# Nanobody replacements against an Atu4866 domain-containing protein

The target is an Atu4866 domain-containing protein from Actinomycetes.

Target sequence: GVEAASSSTSAPPQSAAAIPAHVPGTYANGDWVVRLAADGTWEEDLRGQVNAYGGTYTVTGDQVLLRDRGGSSETATLQGDELRLPSITLTRR

Starting nanobody, numbered sequentially along the chain: QVQLQESGGGLVQAGGSLRLSCAASGRTFSTYRFGWFRQAPGKEREFVATIPKSARYTYYTDSVKGRFTISRDNAKNTVYLQMNSLKPDDTAVYYCAAHDEDSGTLGLLGHFDYWGQGTQVTVSS

Modelled complex:
């Protein structure tokens, strides 16, 4: 992380298993956009519809577990530049 | 539980138009978002378009933007996909999908619990 070894201020990491550097990014399929942040958060970006859906994610191997703020979850598979959800595949931009 | 039934598929020449319909039965239509997906032989199913329950905005994959329009008619419990300027690459089985936005399950626009059986669209050159 950034000189921020700012982990000095954080609670014990439950979702803070290291996020591999290649995972954070913007993944899209046309108008459908999901951002995965380096801090383990994610959100949909729907053409100015701020924070429509979002939550936290964790990474195990090529699996990205997305949890929304309501407690539901979905598992995606990251293969190269593709984030593959059960219903849709998003490509890194 | 909602049941979805697509109709309106068929054979059309390139440059032509088709309108697909998706009739929904069972639960309250107005709380659902709907989507259209398609699957060509030997390929994975892909996102085409989605319309949230509010219907204020519609969302499309890049290859259909400007040519396809998703819409909904809550009085008829029906979702439509108007497909114009069809290309051979649009040939696929088209599926309607739905998710109850009020259910409290994962809110990603790509999360759909209910799926129709599909309707074939074939675009000849």
């Amino acid at each position: 992380g950034v000189e921020a070894a700012s982990s000095s201020t954080s609670a014990p990491p439950q979702s803070a298993a290291a996020i591999p550097a290649h995972v954070p990014g913007t993944y899209a399929n046309g108008d459908w956009v999901v951002r995965l942040a380096a801090d383990g958060t994610w959100e949909e970006d729907l053409r100015g519809q701020v924070n429509a859906y979002g939550g936290t994610y964790t990474v195990t191997g090529d699996q990205v577990l997305l949890r929304d703020r309501g407690g539901s979850s979905e598992t995606a598979t990251l293969q190269g530049d593709e984030l593959r959800l059960p219903s849709i595949t998003l490509t890194r931009r | 539980q909602v049941q979805l039934q697509e109709s309106g598929g068929g054979l059309v020449q390139a440059g032509g138009s088709l309108r697909l319909s998706c009739a929904a039965s069972g639960r309250t239509f107005s709380t659902y978002r709907f989507g259209w997906f398609r699957q060509a032989p030997g390929k994975e199913r892909e996102f085409v378009a989605t319309i949230p329950k509010s219907a204020r905005y519609t969302y499309y994959t890049d290859s259909v933007k400007g040519r396809f329009t998703i819409s909904r008619d809550n009085a008829k419990n029906t979702v439509y996909l108007q497909m114009n300027s069809l290309k051979p690459d649009d040939t696929a089985v088209y599926y309607c999908a739905a998710h109850d936005e009020d259910s409290g399950t994962l809110g990603l626009l790509g999360h759909f619990d209910y799926w129709g059986q599909g309707t074939q669209v074939t675009v000849s050159s």

All structures and binding effects here are computed rather than measured, and may be mistaken.

## CDR2 beside target Asp31 and Trp32

The first candidate has arginine in place of binder Thr50, which grazes target Trp32. Predicted affinity is far lower. The complex cannot be modelled reliably, so no new contacts can be assigned; a long, charged side chain may not fit here.

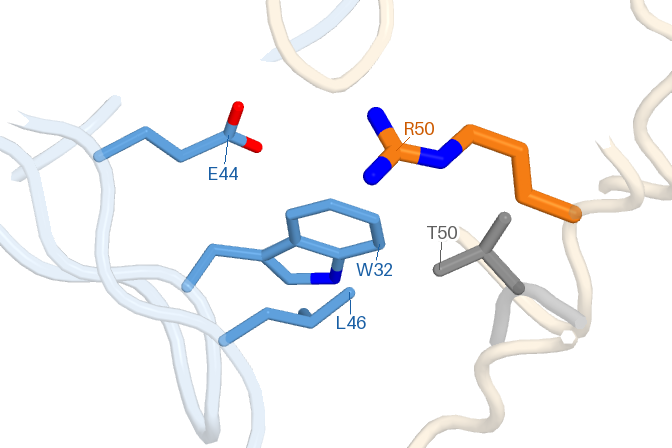
Arginine in place of Thr50 near Trp32, Glu44 and Leu46, with the old side chain gray, the new one orange and target residues blue. Only one of the repeated predictions is pictured each time, with dashes for its possible hydrogen bonds; the text follows the consensus of the predictions, so the two can differ.

Next comes glycine in place of binder Thr58, which makes only marginal contact with target Asp31. The result is a predicted gain, and this becomes the working design. Gly58 touches Asp31 just as lightly, so contacts do not explain the gain. Glycine may allow a backbone shape that suits the target.

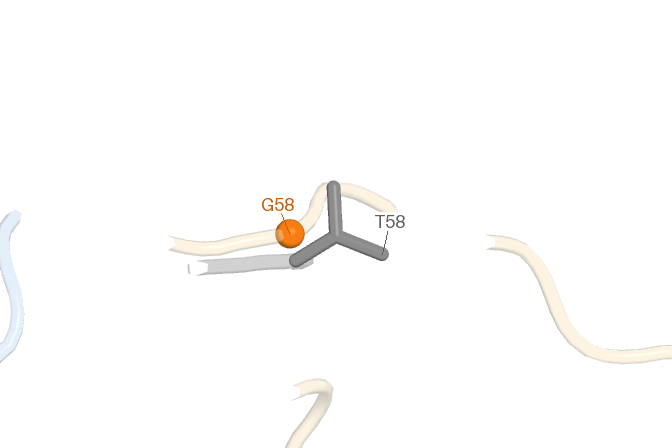
Glycine in place of Thr58, with no target residue near enough to draw.

Valine is tried in place of binder Tyr59, which packs against target Asp31, Leu46 and Arg47 and hydrogen-bonds to the Arg47 backbone. Predicted affinity is higher, and valine is kept. It retains all three packing partners and adds Trp32. Binder Tyr57 now packs on Arg47 and bonds to its backbone, while binder Arg33 meets target Tyr53. Removing the ring probably lets the loop settle closer.

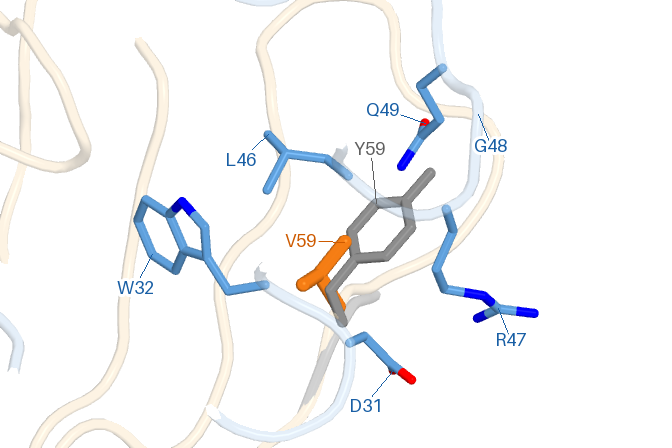
Valine in place of Tyr59, with target Asp31, Trp32, Leu46, Arg47 and Gln49.

## CDR3 around target Tyr53 and Trp42

One candidate carries methionine in place of binder Glu101, which brushes target Tyr53. Predicted affinity is about the same, so the working design stands. Methionine packs on target Asn51 and Tyr53, but binder Thr105 loses its bond to target Ser72 and binder Leu109 loses target Leu66. These changes may cancel.

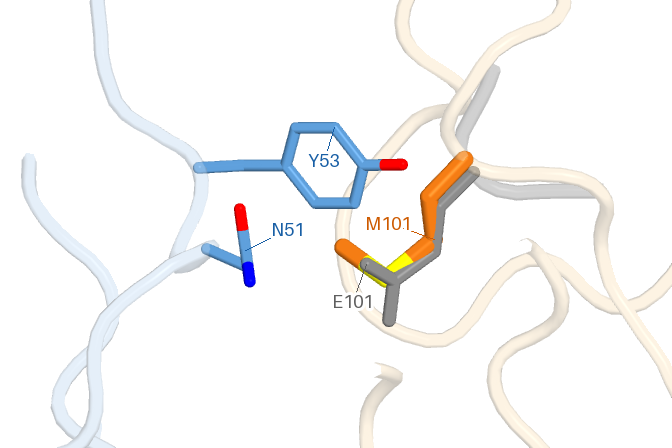
Methionine in place of Glu101, with target Asn51 and Tyr53.

Another has tyrosine in place of binder His99, a hydrogen-bond partner of target Tyr53. It gives a predicted loss and is set aside. Tyr99 finds no stable target contact, and the bond from binder Thr105 to target Ser72 disappears. The larger ring presumably cannot reproduce the bonding geometry of histidine.

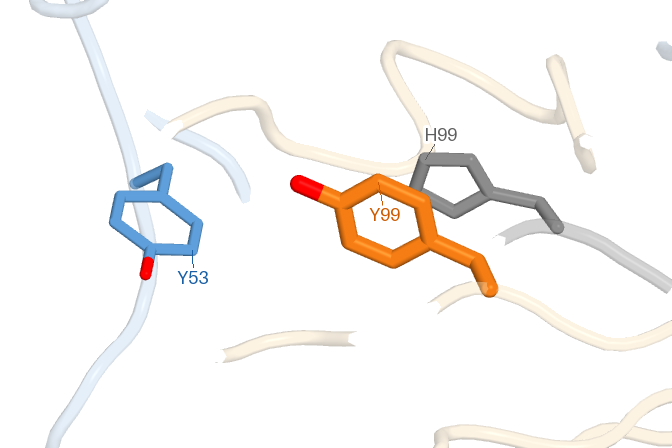
Tyrosine in place of His99, with target Tyr53.

Histidine is tested in place of binder Leu109, which lies against target Val34, Trp42, Glu44, Leu66 and Leu85. Predicted affinity is lower, and leucine stays. Histidine hydrogen-bonds to target Glu44 and packs on it, Trp32, Leu46 and Tyr53, while binder Arg33 and His99 lose their hold on Tyr53. The polar ring leaves a largely hydrophobic pocket, and its new bonds apparently do not compensate.

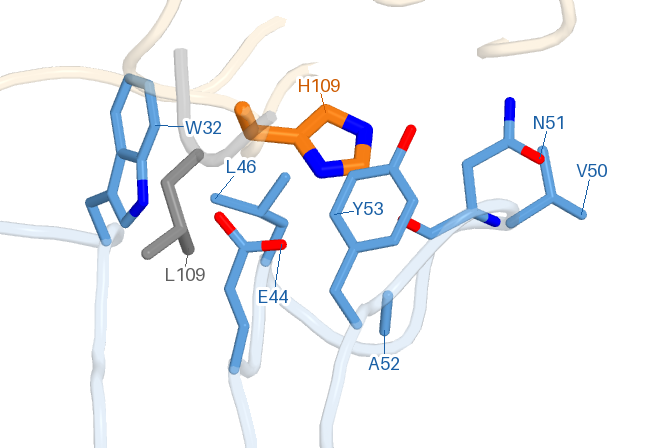
Histidine in place of Leu109, with the old binder laid onto the new pose, near target Trp32, Glu44, Leu46 and Tyr53.

The next replacement is tryptophan in place of binder Gly110, whose backbone bonds to target Ser87. A predicted loss follows, so glycine remains. Tryptophan keeps that bond and packs on target Trp32, Trp42, Leu66, Leu85 and Ile88. However, binder Arg33 loses its salt bridge to target Glu44, and both Arg33 and His99 lose target Tyr53. Filling this space seems to disturb more valuable contacts nearby.

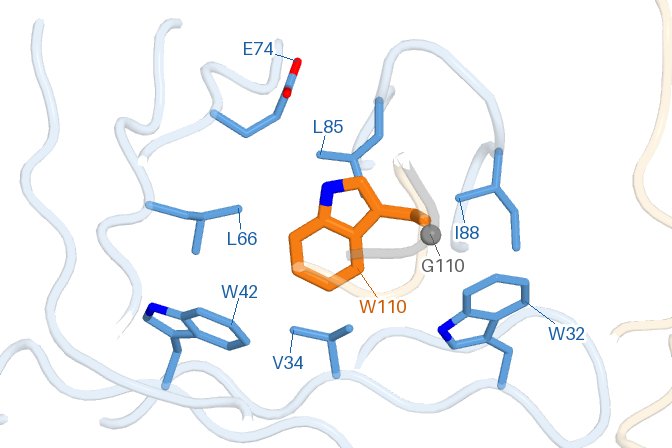
Tryptophan in place of Gly110, among target Trp32, Trp42, Leu66, Leu85 and Ile88.

Isoleucine is put in place of binder Leu108, which packs on target Trp42, Tyr53, Leu66, Asp68, Ser73 and Glu74. Predicted affinity hardly moves, and the replacement is not kept. Isoleucine retains every partner except Ser73, and the backbone of binder Leu106 gains a bond to target Ser72. The two isomers appear interchangeable here.

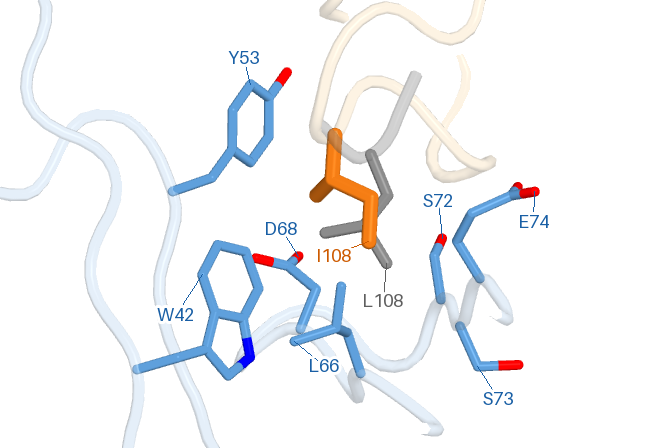
Isoleucine in place of Leu108, with target Trp42, Tyr53, Leu66, Asp68, Ser73 and Glu74.

## The loops facing target Ser72, Glu74 and Arg47

A paired candidate has serine in place of binder Thr105, whose backbone bonds to target Ser72, and glycine in place of binder His111, which hydrogen-bonds to target Glu74. Predicted affinity is essentially unchanged, and neither is adopted. Ser105 only skims Ser72, and Gly111 only skims target Ser87. Binder Pro52 gains target Leu46, while Leu109 loses target Leu66. Neither hydrogen bond looks essential, though opposing effects could be hidden.

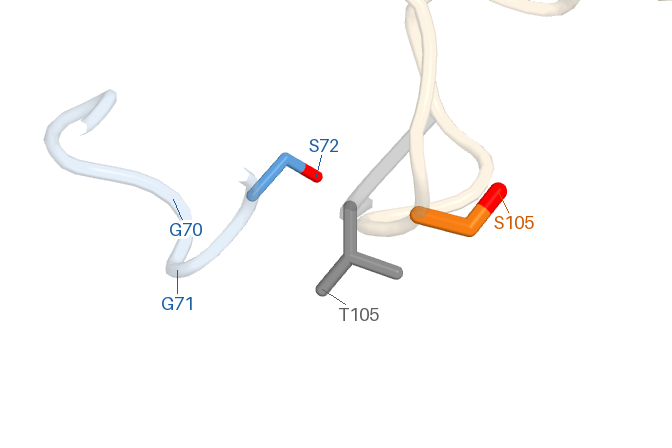
Serine in place of Thr105, with target Gly70, Gly71 and Ser72.

In CDR2, lysine is tried in place of binder Tyr57, which packs on target Arg47 and Gln49 and hydrogen-bonds to both. Predicted affinity is lower, so tyrosine is retained. Lysine preserves only the backbone bond to Gln49 and brings a positive charge close to Arg47. Lost ring packing and charge repulsion are the likely costs.

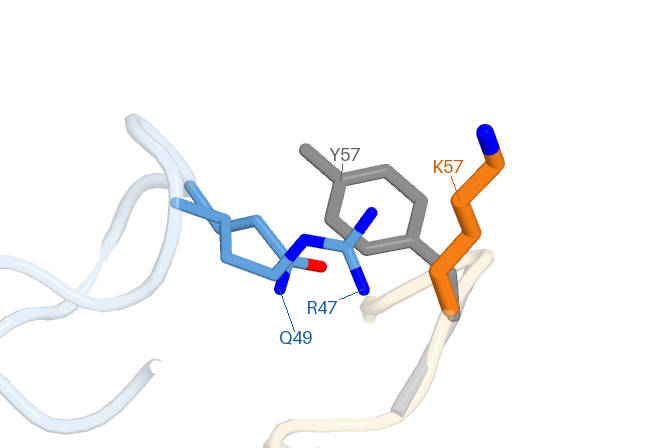
Lysine in place of Tyr57, with target Arg47 and Gln49.

Another pair combines tyrosine in place of binder Leu106, lightly touching target Tyr53 and Ser72, with arginine in place of binder Gly110, backbone-bonded to target Ser87. The predicted loss is large, and both are dropped. Tyr106 remains peripheral. Arg110 packs on target Glu74 and Pro86 and forms a salt bridge with Glu74, but lacks the Ser87 bond. Bulk at 110 is a plausible cause, given the tryptophan result, although the pair cannot be separated.

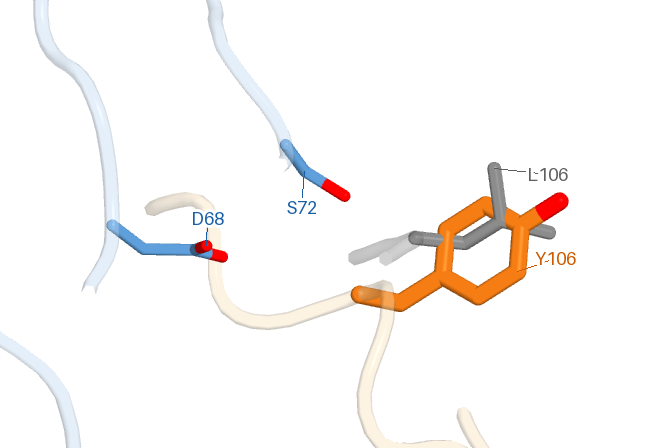
Tyrosine in place of Leu106, with target Asp68 and Ser72.

The following candidate has alanine in place of binder Gly104, which has no lasting target contact, and arginine in place of binder Leu108, which packs on target Trp42, Tyr53, Leu66, Asp68, Ser73 and Glu74. Predicted affinity is higher, and both enter the working design. Ala104 stays clear of the target, and Arg108 merely grazes Tyr53, Ser72 and Glu74. Elsewhere, binder Gly110 now bonds backbone to backbone with target Ser87, the Phe112 backbone also bonds to Ser87, and Pro52 packs on target Leu46. The loop may be better seated, but neither replacement can be credited alone.

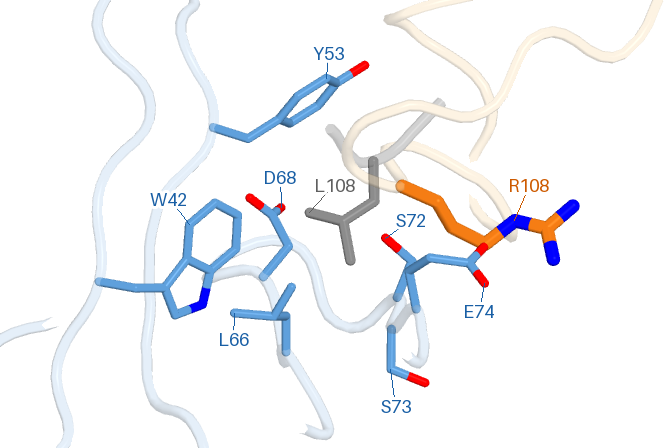
Arginine in place of Leu108, with target Trp42, Tyr53, Leu66, Asp68, Ser72 and Glu74.

## CDR2 along target Leu46 to Gln49

Histidine is tested in place of binder Val59, which packs on target Asp31, Trp32, Leu46 and Arg47. This brings a large predicted loss, and valine stays. Histidine misses Trp32; binder Arg56 and Tyr57 lose contacts with target Gln49, and Gly58 loses its bond to Arg47. Like the original tyrosine, this ring probably keeps the loop from lying snugly against the target.

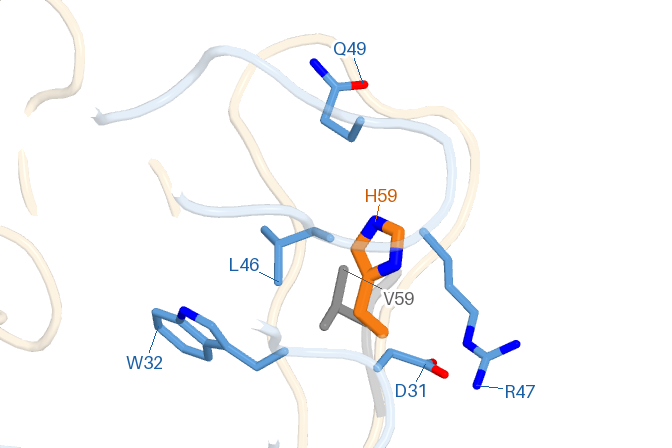
Histidine in place of Val59, with target Asp31, Trp32, Leu46, Arg47 and Gln49.

Two replacements come together next: leucine in place of binder Gly58, backbone-bonded to target Arg47, and tyrosine in place of binder His99, hydrogen-bonded to target Tyr53. Predicted affinity is much lower, and neither is kept. Leu58 only brushes target Asp31, and Tyr99 again has no stable partner. Binder Pro52, Arg56 and Tyr57 lose contacts with target Leu46, Gln49 and Arg47, respectively. Tyr99 alone gave a smaller loss in an earlier design, so leucine may add to the cost.

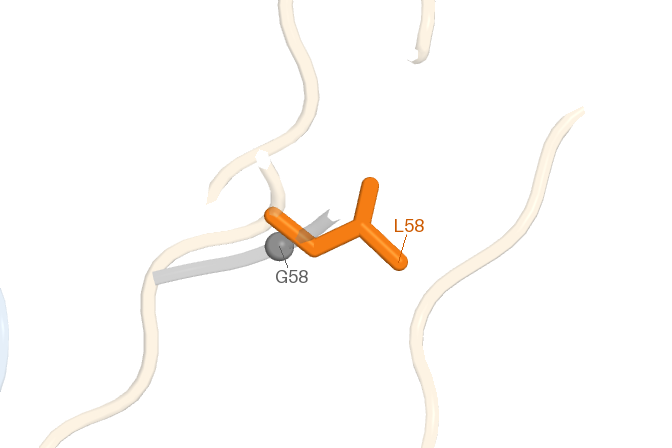
Leucine in place of Gly58, with no target residue close enough to show.

A single replacement puts arginine in place of binder Gly58, with its backbone bond to target Arg47. The outcome is a large predicted loss, leaving the working design as it was. That bond survives, but binder Arg33 loses its salt bridge to target Glu44, Pro52 loses target Leu46, and Arg56 loses target Gln49. With the threonine and leucine results, this suggests that a side chain at 58 hinders the loop's fit.

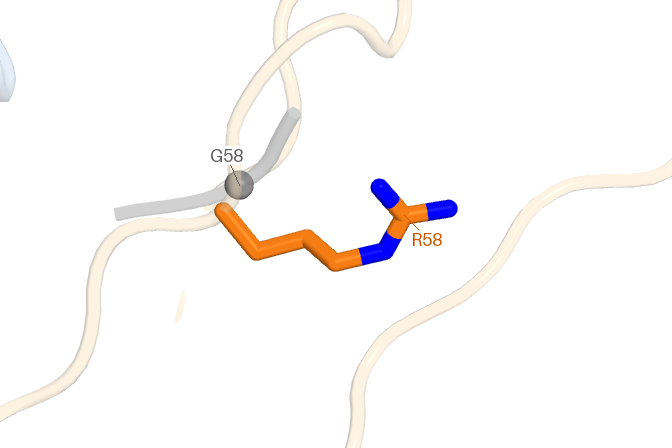
Arginine in place of Gly58, with no target residue within drawing range.

Leucine is then tried in place of binder Val59 and its packing on target Asp31, Trp32, Leu46 and Arg47. There is no appreciable predicted change, and valine is retained. Leucine packs only on Asp31, and binder Gly58 loses its Arg47 bond. New packing of binder Leu109 on target Trp32 and Tyr53 may make up the difference.

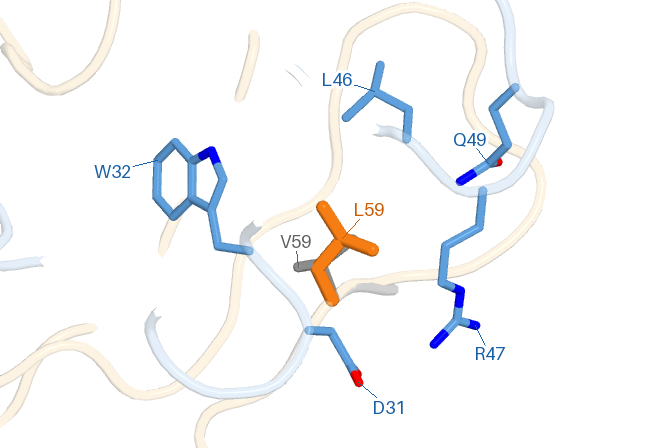
Leucine in place of Val59, with target Asp31, Trp32, Leu46, Arg47 and Gln49.

## The target's Trp42 pocket and Asp31 patch

One candidate has serine in place of binder Leu109, which packs on target Val34, Trp42, Glu44 and Leu85, and tyrosine in place of binder Gly110, bonded to the target Ser87 backbone. Predicted affinity is lower, and the pair is discarded. Ser109 contacts target Tyr53 and Ser72 instead. Tyr110 packs on target Trp32, Trp42, Glu44 and Leu85 and hydrogen-bonds to Glu44, but the Ser87 bond goes, as does that from binder His111 to target Glu74. Filling the pocket from the neighboring position appears a poor substitute.

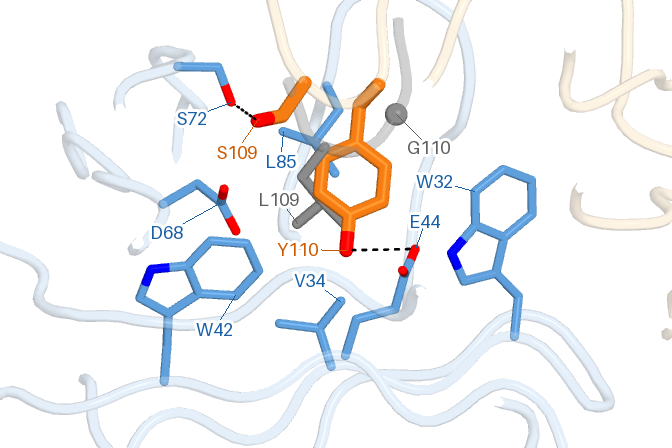
Tyrosine in place of Gly110 and serine in place of Leu109, with target Trp32, Trp42, Glu44, Ser72 and Leu85.

Another has glutamate in place of binder Leu106, backbone-bonded to target Ser72, and isoleucine in place of binder Leu109, in the same pocket of target Val34, Trp42, Glu44 and Leu85. The pair yields a predicted gain and joins the working design. Glu106 has no persistent target contact, whereas Ile109 keeps all four partners and adds target Tyr53 and Leu66. Binder Arg33 gains a bond to the target Asn51 backbone, and His99 packs on Tyr53. Fuller pocket packing is a plausible reason, though a contribution from glutamate cannot be excluded.

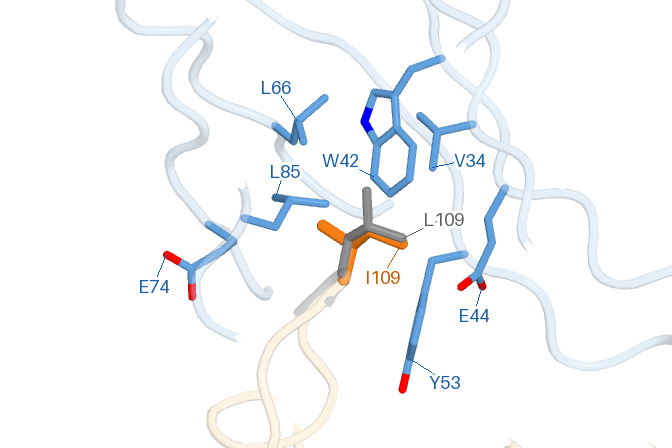
Isoleucine in place of Leu109, with target Val34, Trp42, Glu44, Tyr53, Leu66 and Leu85.

Serine is tested in place of binder Val59, which still packs on target Asp31, Trp32, Leu46 and Arg47. Predicted affinity stays level, and valine remains. Serine keeps Asp31 and Leu46, and binder Thr50 gains Leu46, while Arg56 loses target Gln49 and Ile109 loses target Tyr53. Avoiding a ring at 59 seems to matter more than hydrophobicity.

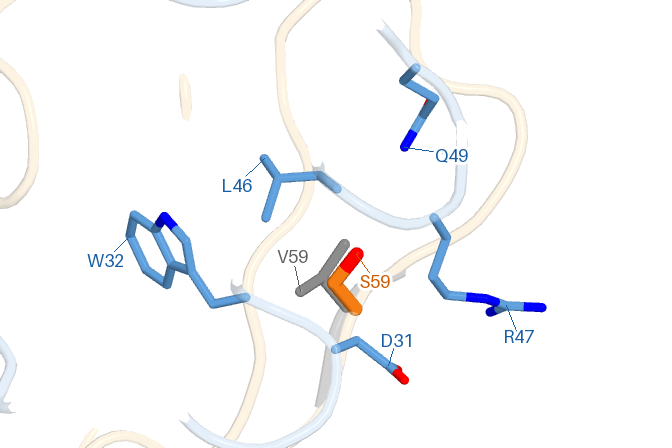
Serine in place of Val59, with target Asp31, Trp32, Leu46, Arg47 and Gln49.

## The whole interface

The best design overall carries Gly58, Val59, Ala104, Glu106, Arg108 and Ile109. Its predicted affinity is far higher than that of the starting nanobody, and its interface is modelled with confidence.

Final sequence: QVQLQESGGGLVQAGGSLRLSCAASGRTFSTYRFGWFRQAPGKEREFVATIPKSARYGVYTDSVKGRFTISRDNAKNTVYLQMNSLKPDDTAVYYCAAHDEDSATEGRIGHFDYWGQGTQVTVSS

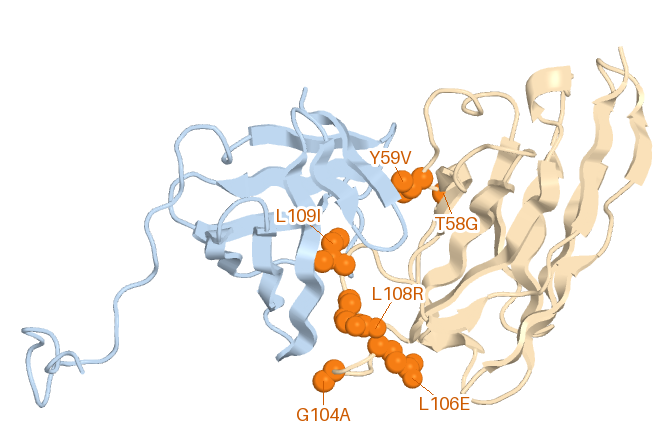
The final complex, with the target pale blue, the binder pale orange and side chains that differ from the start as orange spheres.

## What the predictions favor

In CDR3, the predictions favor a branched hydrophobic side chain at binder 109, in the pocket around target Val34, Trp42, Leu66 and Leu85. Beside it they favor glycine at 110, bonded to the target Ser87 backbone. Binder His99 and Arg33 hold target Tyr53, and Arg33 also pairs with target Glu44. Binder 108 is more permissive, accepting leucine, isoleucine or, alongside Ala104, an arginine that forms a salt bridge with target Glu74 in the final model.

In CDR2, they favor tyrosine at 57 against target Arg47 and Gln49, glycine at 58, and a non-aromatic residue at 59, where valine, leucine and serine perform similarly. The framework adds contacts that no candidate tests, including binder Phe47 on target Trp32 and Ile88, and salt bridges from binder Glu44 to target Arg84 and binder Lys65 to target Asp31.

The predictions disfavor arginine at binder 50, lysine at 57, side chains at 58, rings at 59, tyrosine at 99, polar residues at 109 and bulk at 110. Above all, they favor side chains that let both loops sit closely on the target over those that add contacts at their neighbors' expense.